# Minibinder substitutions against a Magnetospirillum HNH domain-containing protein

The target is an HNH domain-containing protein from Magnetospirillum.

Target sequence: MSEQWRRARCQQLWEEQQGLCFYCGATMAAPISQRLRHRKRPDAATIDHVVPQSQGGAAEWPNEVAACRACNAAKADTAPTANDLERLQALKT

Starting binder: QKVETAAEKRFIKRYLKLQYAELKRHIKKAMRKFPGNKKLEKYLRQADEILDMIEAEKYASSYLLSMLDKLTDKFNDLVDELEAAA

Folding the sequences together gives this model.
Amino acid sequence: MSEQWRRARCQQLWEEQQGLCFYCGATMAAPISQRLRHRKRPDAATIDHVVPQSQGGAAEWPNEVAACRACNAAKADTAPTANDLERLQALKT
Amino acid sequence: QKVETAAEKRFIKRYLKLQYAELKRHIKKAMRKFPGNKKLEKYLRQADEILDMIEAEKYASSYLLSMLDKLTDKFNDLVDELEAAA
């Protein structure tokens, strides 16, 4: 149930970002196709919390972006830059 | 289950239709590879029935998401069986 909802959210974010990773701009595979592949695609979008939850970031759409696995893993729970926050604000308008 | 806003309802309906369309496309592709398979024909009909339910707007989004996921799982399992037998 929550997994299906998270996939729906990830697809929403992916579409809002024209299929591009928030951090590096790499083209990502659409999340909606993952269930119909024999293999998971390594380039599929993931959800990232721009302000990490460990730092008080909400698990809600205004704080969520689509990111490639590499950027998501590299960012982990690092605090966002001022530029990240400005870009997040612009994306969510 | 959470309470959905009007915006969330519009997005979820569109997402459900996208999920349906992807599933239908793959079922049709499999039907070309395994012509005459009665389970594939059944799953196509079941997918179309779920689209009707989506359009009727009488069902919880979580219920429809679950139905599409379960049908997708059945389809994936069937294709795996058919490809292993080929």

All structures and effects on binding described here are computed predictions, not measurements.

1. V3→A shortens a binder loop residue that has no stable contact with the target. Assessed against the target, the variant shows essentially no change in predicted affinity. Alanine makes no stable contact either, which probably explains the indifference. The starting binder remains the best design so far.

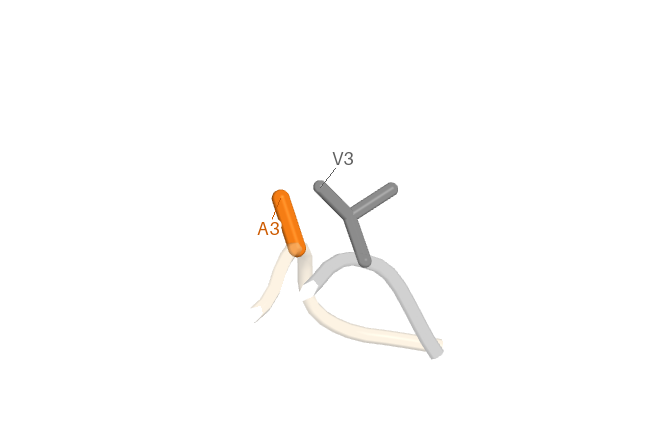
V3→A, with the old side chain in gray and the new one in orange; target residues, blue in the close-ups, are too distant to be drawn here. Throughout, dashed lines are the polar contacts of just the one model drawn; the text goes by what most predictions agree on, which may be fewer bonds.

2. Y15→G removes a ring on binder helix 1 that lies against target R7, A8, Q11 and I32. The substitution is predicted to render the binder far less potent at binding the target. No reliable bound arrangement emerges, so new contacts cannot be assigned. Glycine presumably leaves a gap in the interface and may also loosen the helix. Y15 stays.

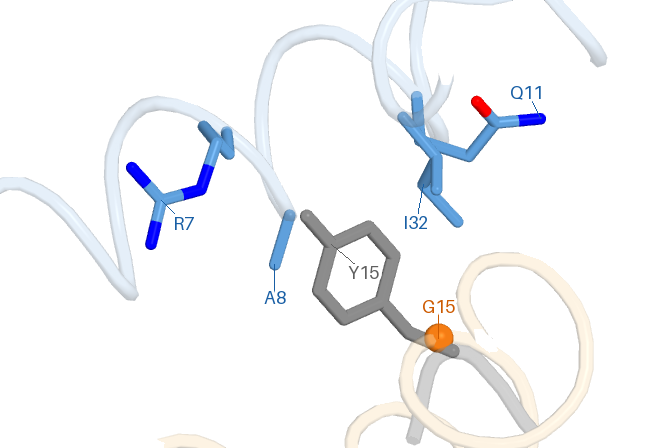
Y15→G, with target R7, A8, Q11 and I32.

3. Y15→K replaces the same ring, and its contacts with target R7, A8, Q11 and I32, with a flexible, positively charged chain. This sequence is expected to bind much more loosely. Again the binder cannot be placed with confidence. Lysine lacks the broad aromatic face, and its charge may be unwelcome beside target R7. The substitution is dropped.

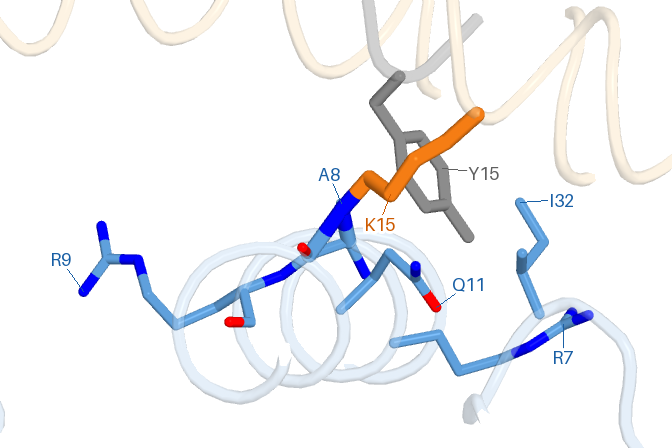
Y15→K, with target R7, A8, R9, Q11 and I32.

4. L65→F enlarges a residue on binder helix 3 that touches target Q4 and W5. Predicted binding improves greatly. The ring rests on target Q4 and R7, while binder F11 gains contacts with target W5 and R9, and binder Q19 gains a hydrogen bond to target R7. An aromatic face suits the flat ends of glutamine and arginine side chains, and the changes on helix 1 suggest that the whole binder settles into a better fit. This variant becomes the best design so far.

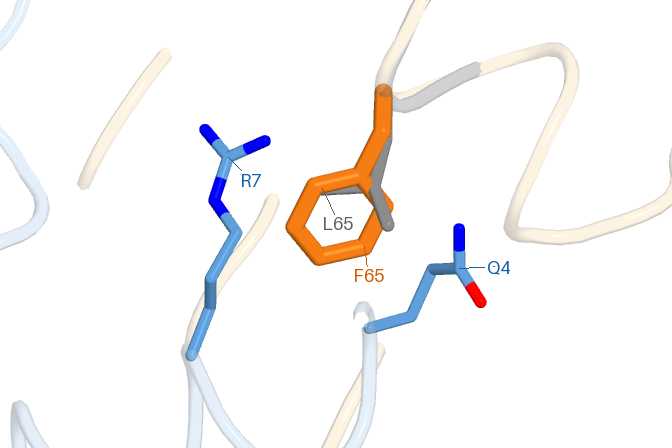
L65→F, with the old binder laid onto the new pose and target Q4 and R7 drawn.

5. Y15→F removes the hydroxyl from binder Y15, which now touches target R7, A8, Q11, P31 and I32 and hydrogen-bonds to the P31 backbone. The variant shows a loss in computed affinity. Phenylalanine keeps the other ring contacts but no longer engages P31, and binder N76 loses a hydrogen bond to the backbone of target R37. In this sequence, the hydroxyl may help seat the binder. Tyrosine is retained.

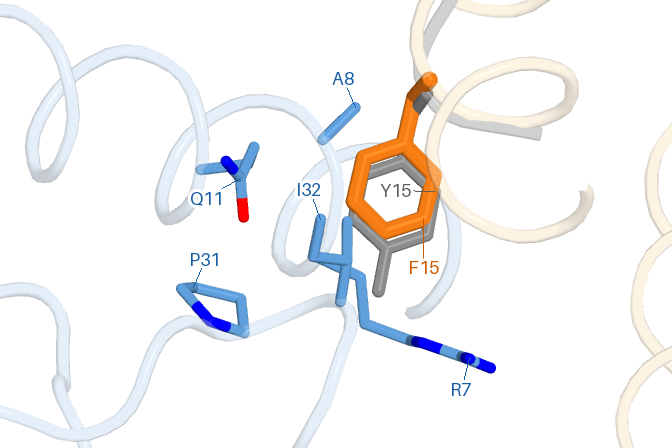
Y15→F, with target R7, A8, Q11, P31 and I32.

6. F11→R puts a positive charge on binder helix 1, where phenylalanine covers target W5, A8, R9 and Q12. The modelled binder becomes less potent. Arginine hydrogen-bonds to target Q12 but gives up the ring's packing and sits near the like charge of target R9. Repulsion and lost nonpolar contact probably outweigh the new bond, and the substitution is not kept.

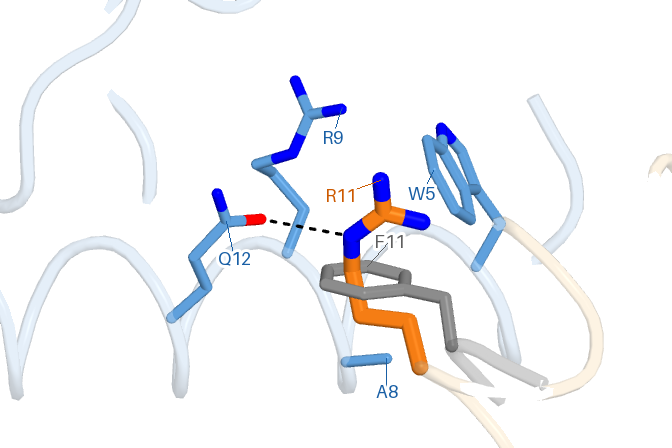
F11→R, with target W5, A8, R9 and Q12.

7. F11→L exchanges that same ring, lying over target W5, A8, R9 and Q12, for a smaller nonpolar side chain. The sequence containing it is predicted to bind more tightly. Leucine keeps all of those partners except R9, and binder I12 gains contact with target Q4. It may fit this face of the target helix more comfortably while preserving hydrophobic contact. The best design so far now carries both L11 and F65.

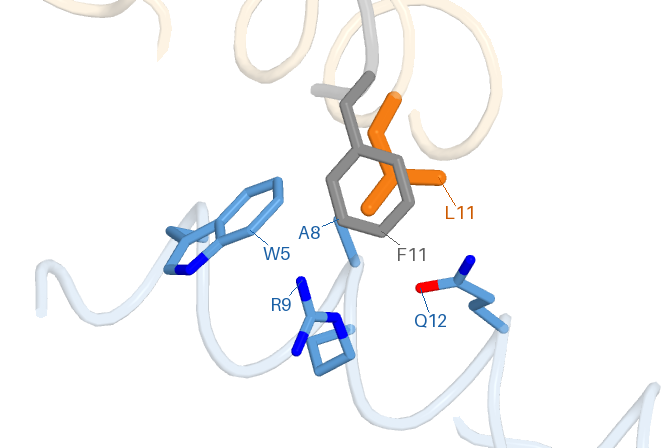
F11→L, with target W5, A8, R9 and Q12.

8. K29→F replaces a lysine farther along binder helix 1 that makes no lasting contact with the target. Computed binding is essentially unaffected. Phenylalanine finds no lasting partner either, so the added hydrophobic surface apparently goes unused. K29 stays.

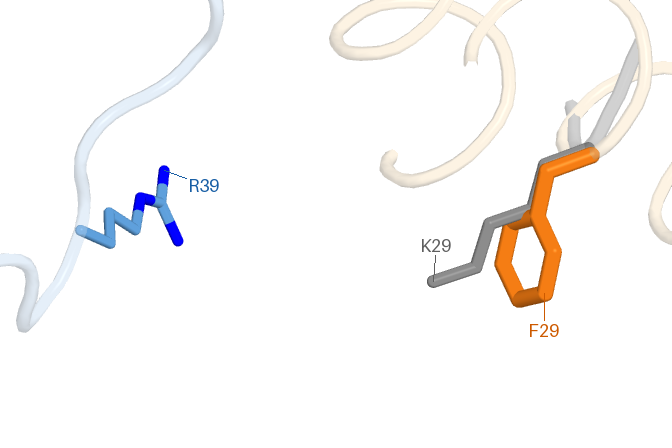
K29→F, with target R39.

9. Q19→D places a shorter, acidic residue on binder helix 1, where glutamine hydrogen-bonds to target R7 and touches I32. The prediction is a large loss in affinity. Aspartate still touches I32 and forms a salt bridge with target R35, but the bond to R7 is gone. Binder Y15 also loses its hydrogen bonds to target R7 and the P31 backbone, and binder I12 parts from target Q4. The new charge pair seems to come at the expense of the surrounding network. Q19 is retained.

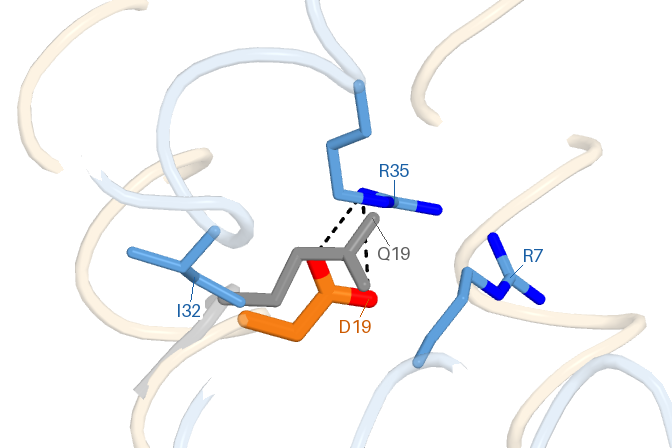
Q19→D, with target R7, I32 and R35.

10. T72→F adds bulk on binder helix 3, where threonine sits against the target loop residues R35 and L36. The substitution is expected to leave the binder less potent. Phenylalanine touches the same residues, while binder D77 loses its salt bridge with target R37. The ring gains no new partner and may nudge the loop out of place. T72 stays.

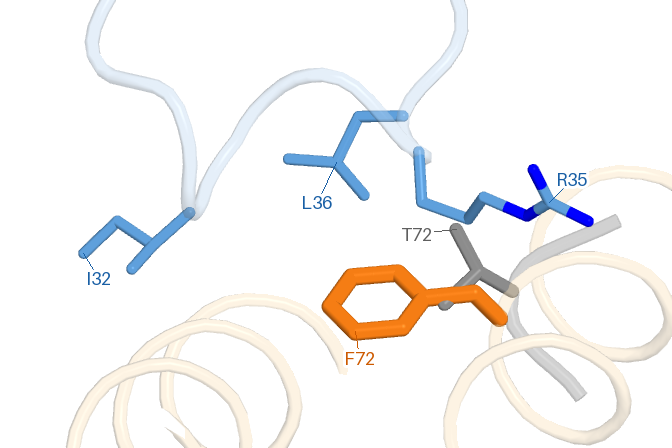
T72→F, with target I32, R35 and L36.

11. Q19→E adds a negative charge while keeping the shape of the binder glutamine that bonds to target R7 and touches I32. This sequence is modelled as binding far more loosely. Glutamate keeps the I32 contact and forms a salt bridge with R7, and binder V79 and E83 pick up target R37. Yet, as with aspartate, binder Y15 loses both hydrogen bonds and binder I12 loses target Q4. Since both acids fare badly, charge is a likelier cause than length. The substitution is dropped.

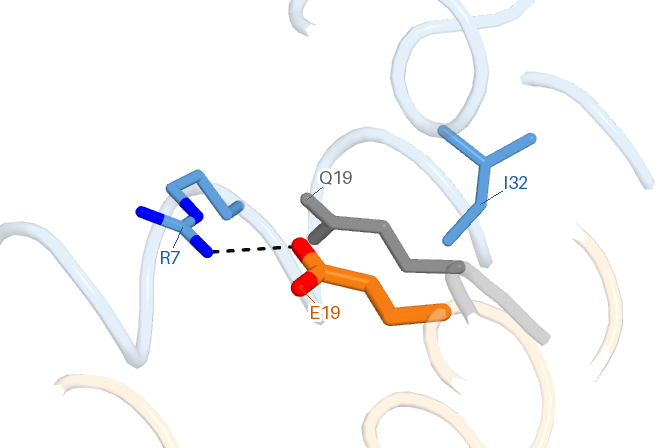
Q19→E, with target R7 and I32.

12. D69→L makes a position on binder helix 3 nonpolar, where aspartate forms salt bridges with target R7 and R35. Predicted binding suffers severely. Leucine touches target L36 instead, and both bridges disappear. Binder Q19 loses its bond to target R7 and binder N76 lets go of target R37, while new contacts appear with target E3, Q4 and S33. The aspartate probably holds the two arginines in place, a role those gains cannot fill. D69 stays.

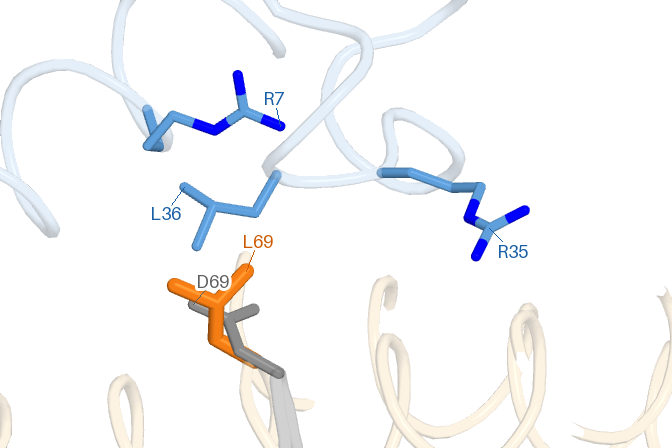
D69→L, with target R7, R35 and L36.

13. D69→W puts a large aromatic group in place of the same binder aspartate bridging target R7 and R35. The variant shows a steep loss in computed affinity. Tryptophan lies against both arginines but cannot balance their charge. Binder Y15 and Q19 lose their hydrogen bonds to target R7, and Q19 also leaves target I32. Together with the leucine result, this suggests that packing cannot replace the acid, which is retained.

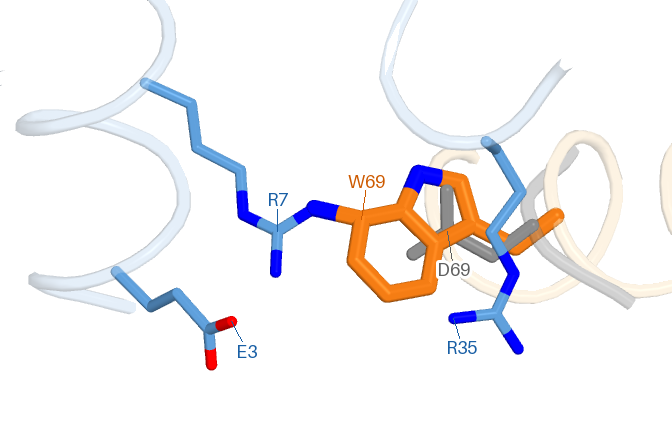
D69→W, with target E3, R7 and R35.

14. Y15→F is now made in the binder carrying L11, where tyrosine touches target R7, A8, Q11, P31 and I32 and hydrogen-bonds to R7 and the P31 backbone. The binder is predicted to be about as potent as before. Both hydrogen bonds vanish, but the ring keeps all its packing, including the P31 contact lost in variant 5. The ring therefore seems to matter most, with the hydroxyl's value depending on its surroundings. The best design so far keeps Y15.

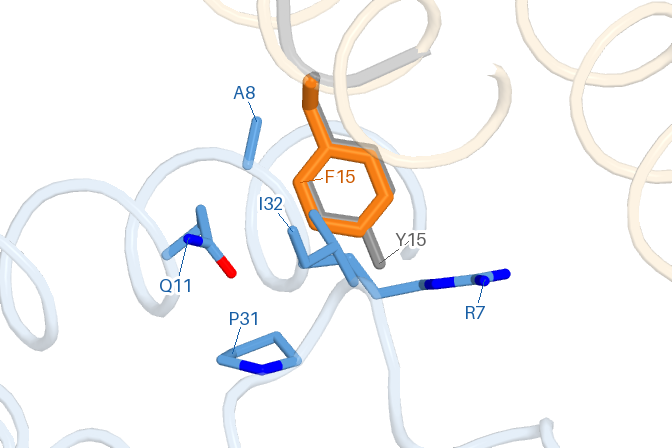
Y15→F in the binder carrying L11, with target R7, A8, Q11, P31 and I32.

15. E8→T shortens a residue on binder helix 1 that leans on target W5. The sequence is expected to bind more loosely. Threonine still touches W5, but binder Q19, S61 and D77 lose their contacts with target I32, Q4 and R37 respectively, while binder V79 and E83 engage R37. The local contacts do not explain the result, though threonine's poorer fit in helices may contribute. E8 stays.

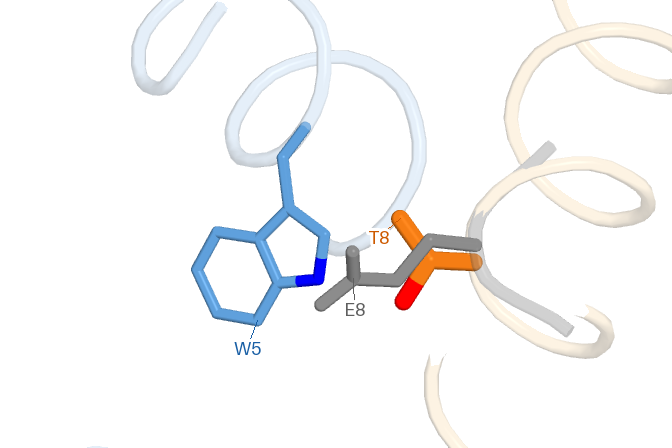
E8→T, with target W5.

16. I12→H introduces a polar ring on binder helix 1, where isoleucine meets target Q4 and W5. Modelled binding suffers. Histidine keeps both partners and adds a hydrogen bond to the W5 backbone, and binder L11 reaches target R9. However, binder Y15, Q19 and S61 lose packing against target P31, I32 and Q4 respectively. Accommodating histidine may shift the binder enough to cost more than the bond returns. I12 is retained.

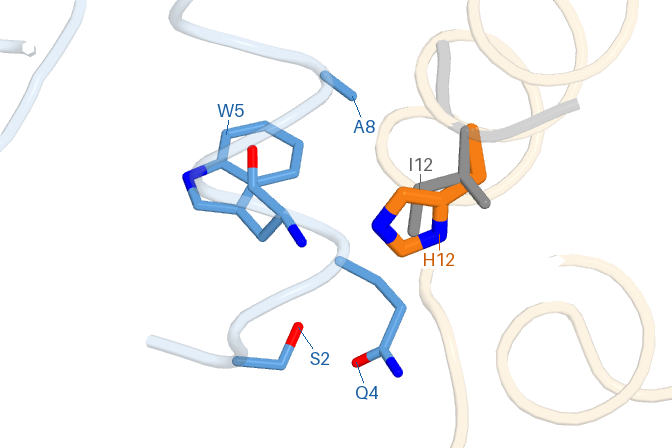
I12→H, with target S2, Q4, W5 and A8.

17. L23→G removes a side chain on binder helix 1 that only grazes target L36. The variant shows a loss in predicted affinity. Glycine has no stable target contact, and the binder loses the bond from Q19 to target R7 and the packing of H26 and D69 against target L36 and R35 respectively. Binder L11 and N76 gain contacts with target R9 and R35. Leucine probably supports its neighbours indirectly, or glycine makes the helix too flexible. L23 stays.

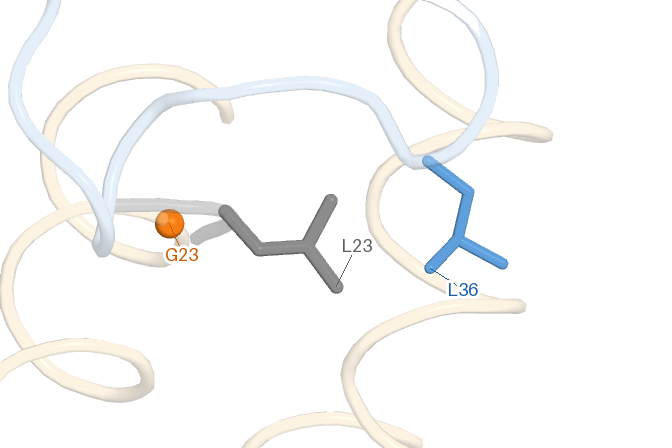
L23→G, with target L36.

The best design overall is variant 7, which carries F11→L and L65→F. It is predicted to bind far better than the starting binder, and its interface is modelled with confidence.

Final binder: QKVETAAEKRLIKRYLKLQYAELKRHIKKAMRKFPGNKKLEKYLRQADEILDMIEAEKYASSYLFSMLDKLTDKFNDLVDELEAAA

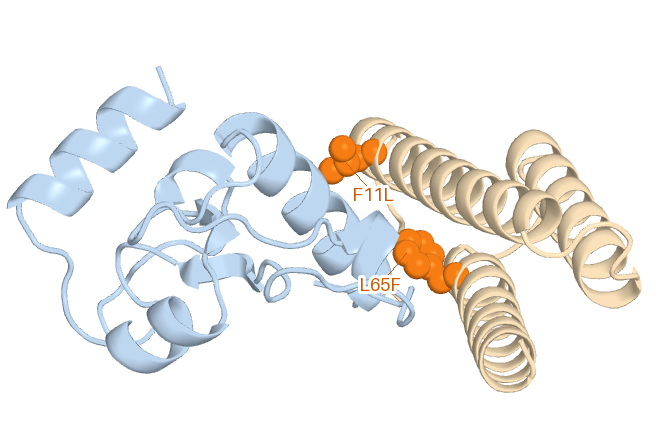
The whole final complex, with the target in pale blue, the binder in pale orange and the substituted side chains L11 and F65 as orange spheres.

The predictions favor a binder that combines well-fitted nonpolar side chains with a polar network around target R7 and R35. On binder helix 1, position 15 needs an aromatic ring against target R7, A8, Q11, P31 and I32, with tyrosine safer than phenylalanine. Near target W5, leucine is preferred at binder position 11, isoleucine at 12 and glutamate at 8. Binder position 19 favors neutral glutamine, even with target arginines close by.

On binder helix 3, the predictions favor phenylalanine at 65 against target Q4 and R7, aspartate at 69 between target R7 and R35, and compact threonine at 72. Binder D73, N76, D77 and D80 add polar contacts to the target loop at R35 and R37, though no variant tests them directly.

The changes to avoid in the binder are removing the ring at 15 or the acid at 69, and placing an acid at 19, arginine at 11, histidine at 12, a bulky ring at 72, threonine at 8 or glycine at 23. The substitutions at positions 3 and 29, which lack stable target contacts, bring no predicted benefit. A new salt bridge or hydrogen bond is best judged together with the contacts it displaces.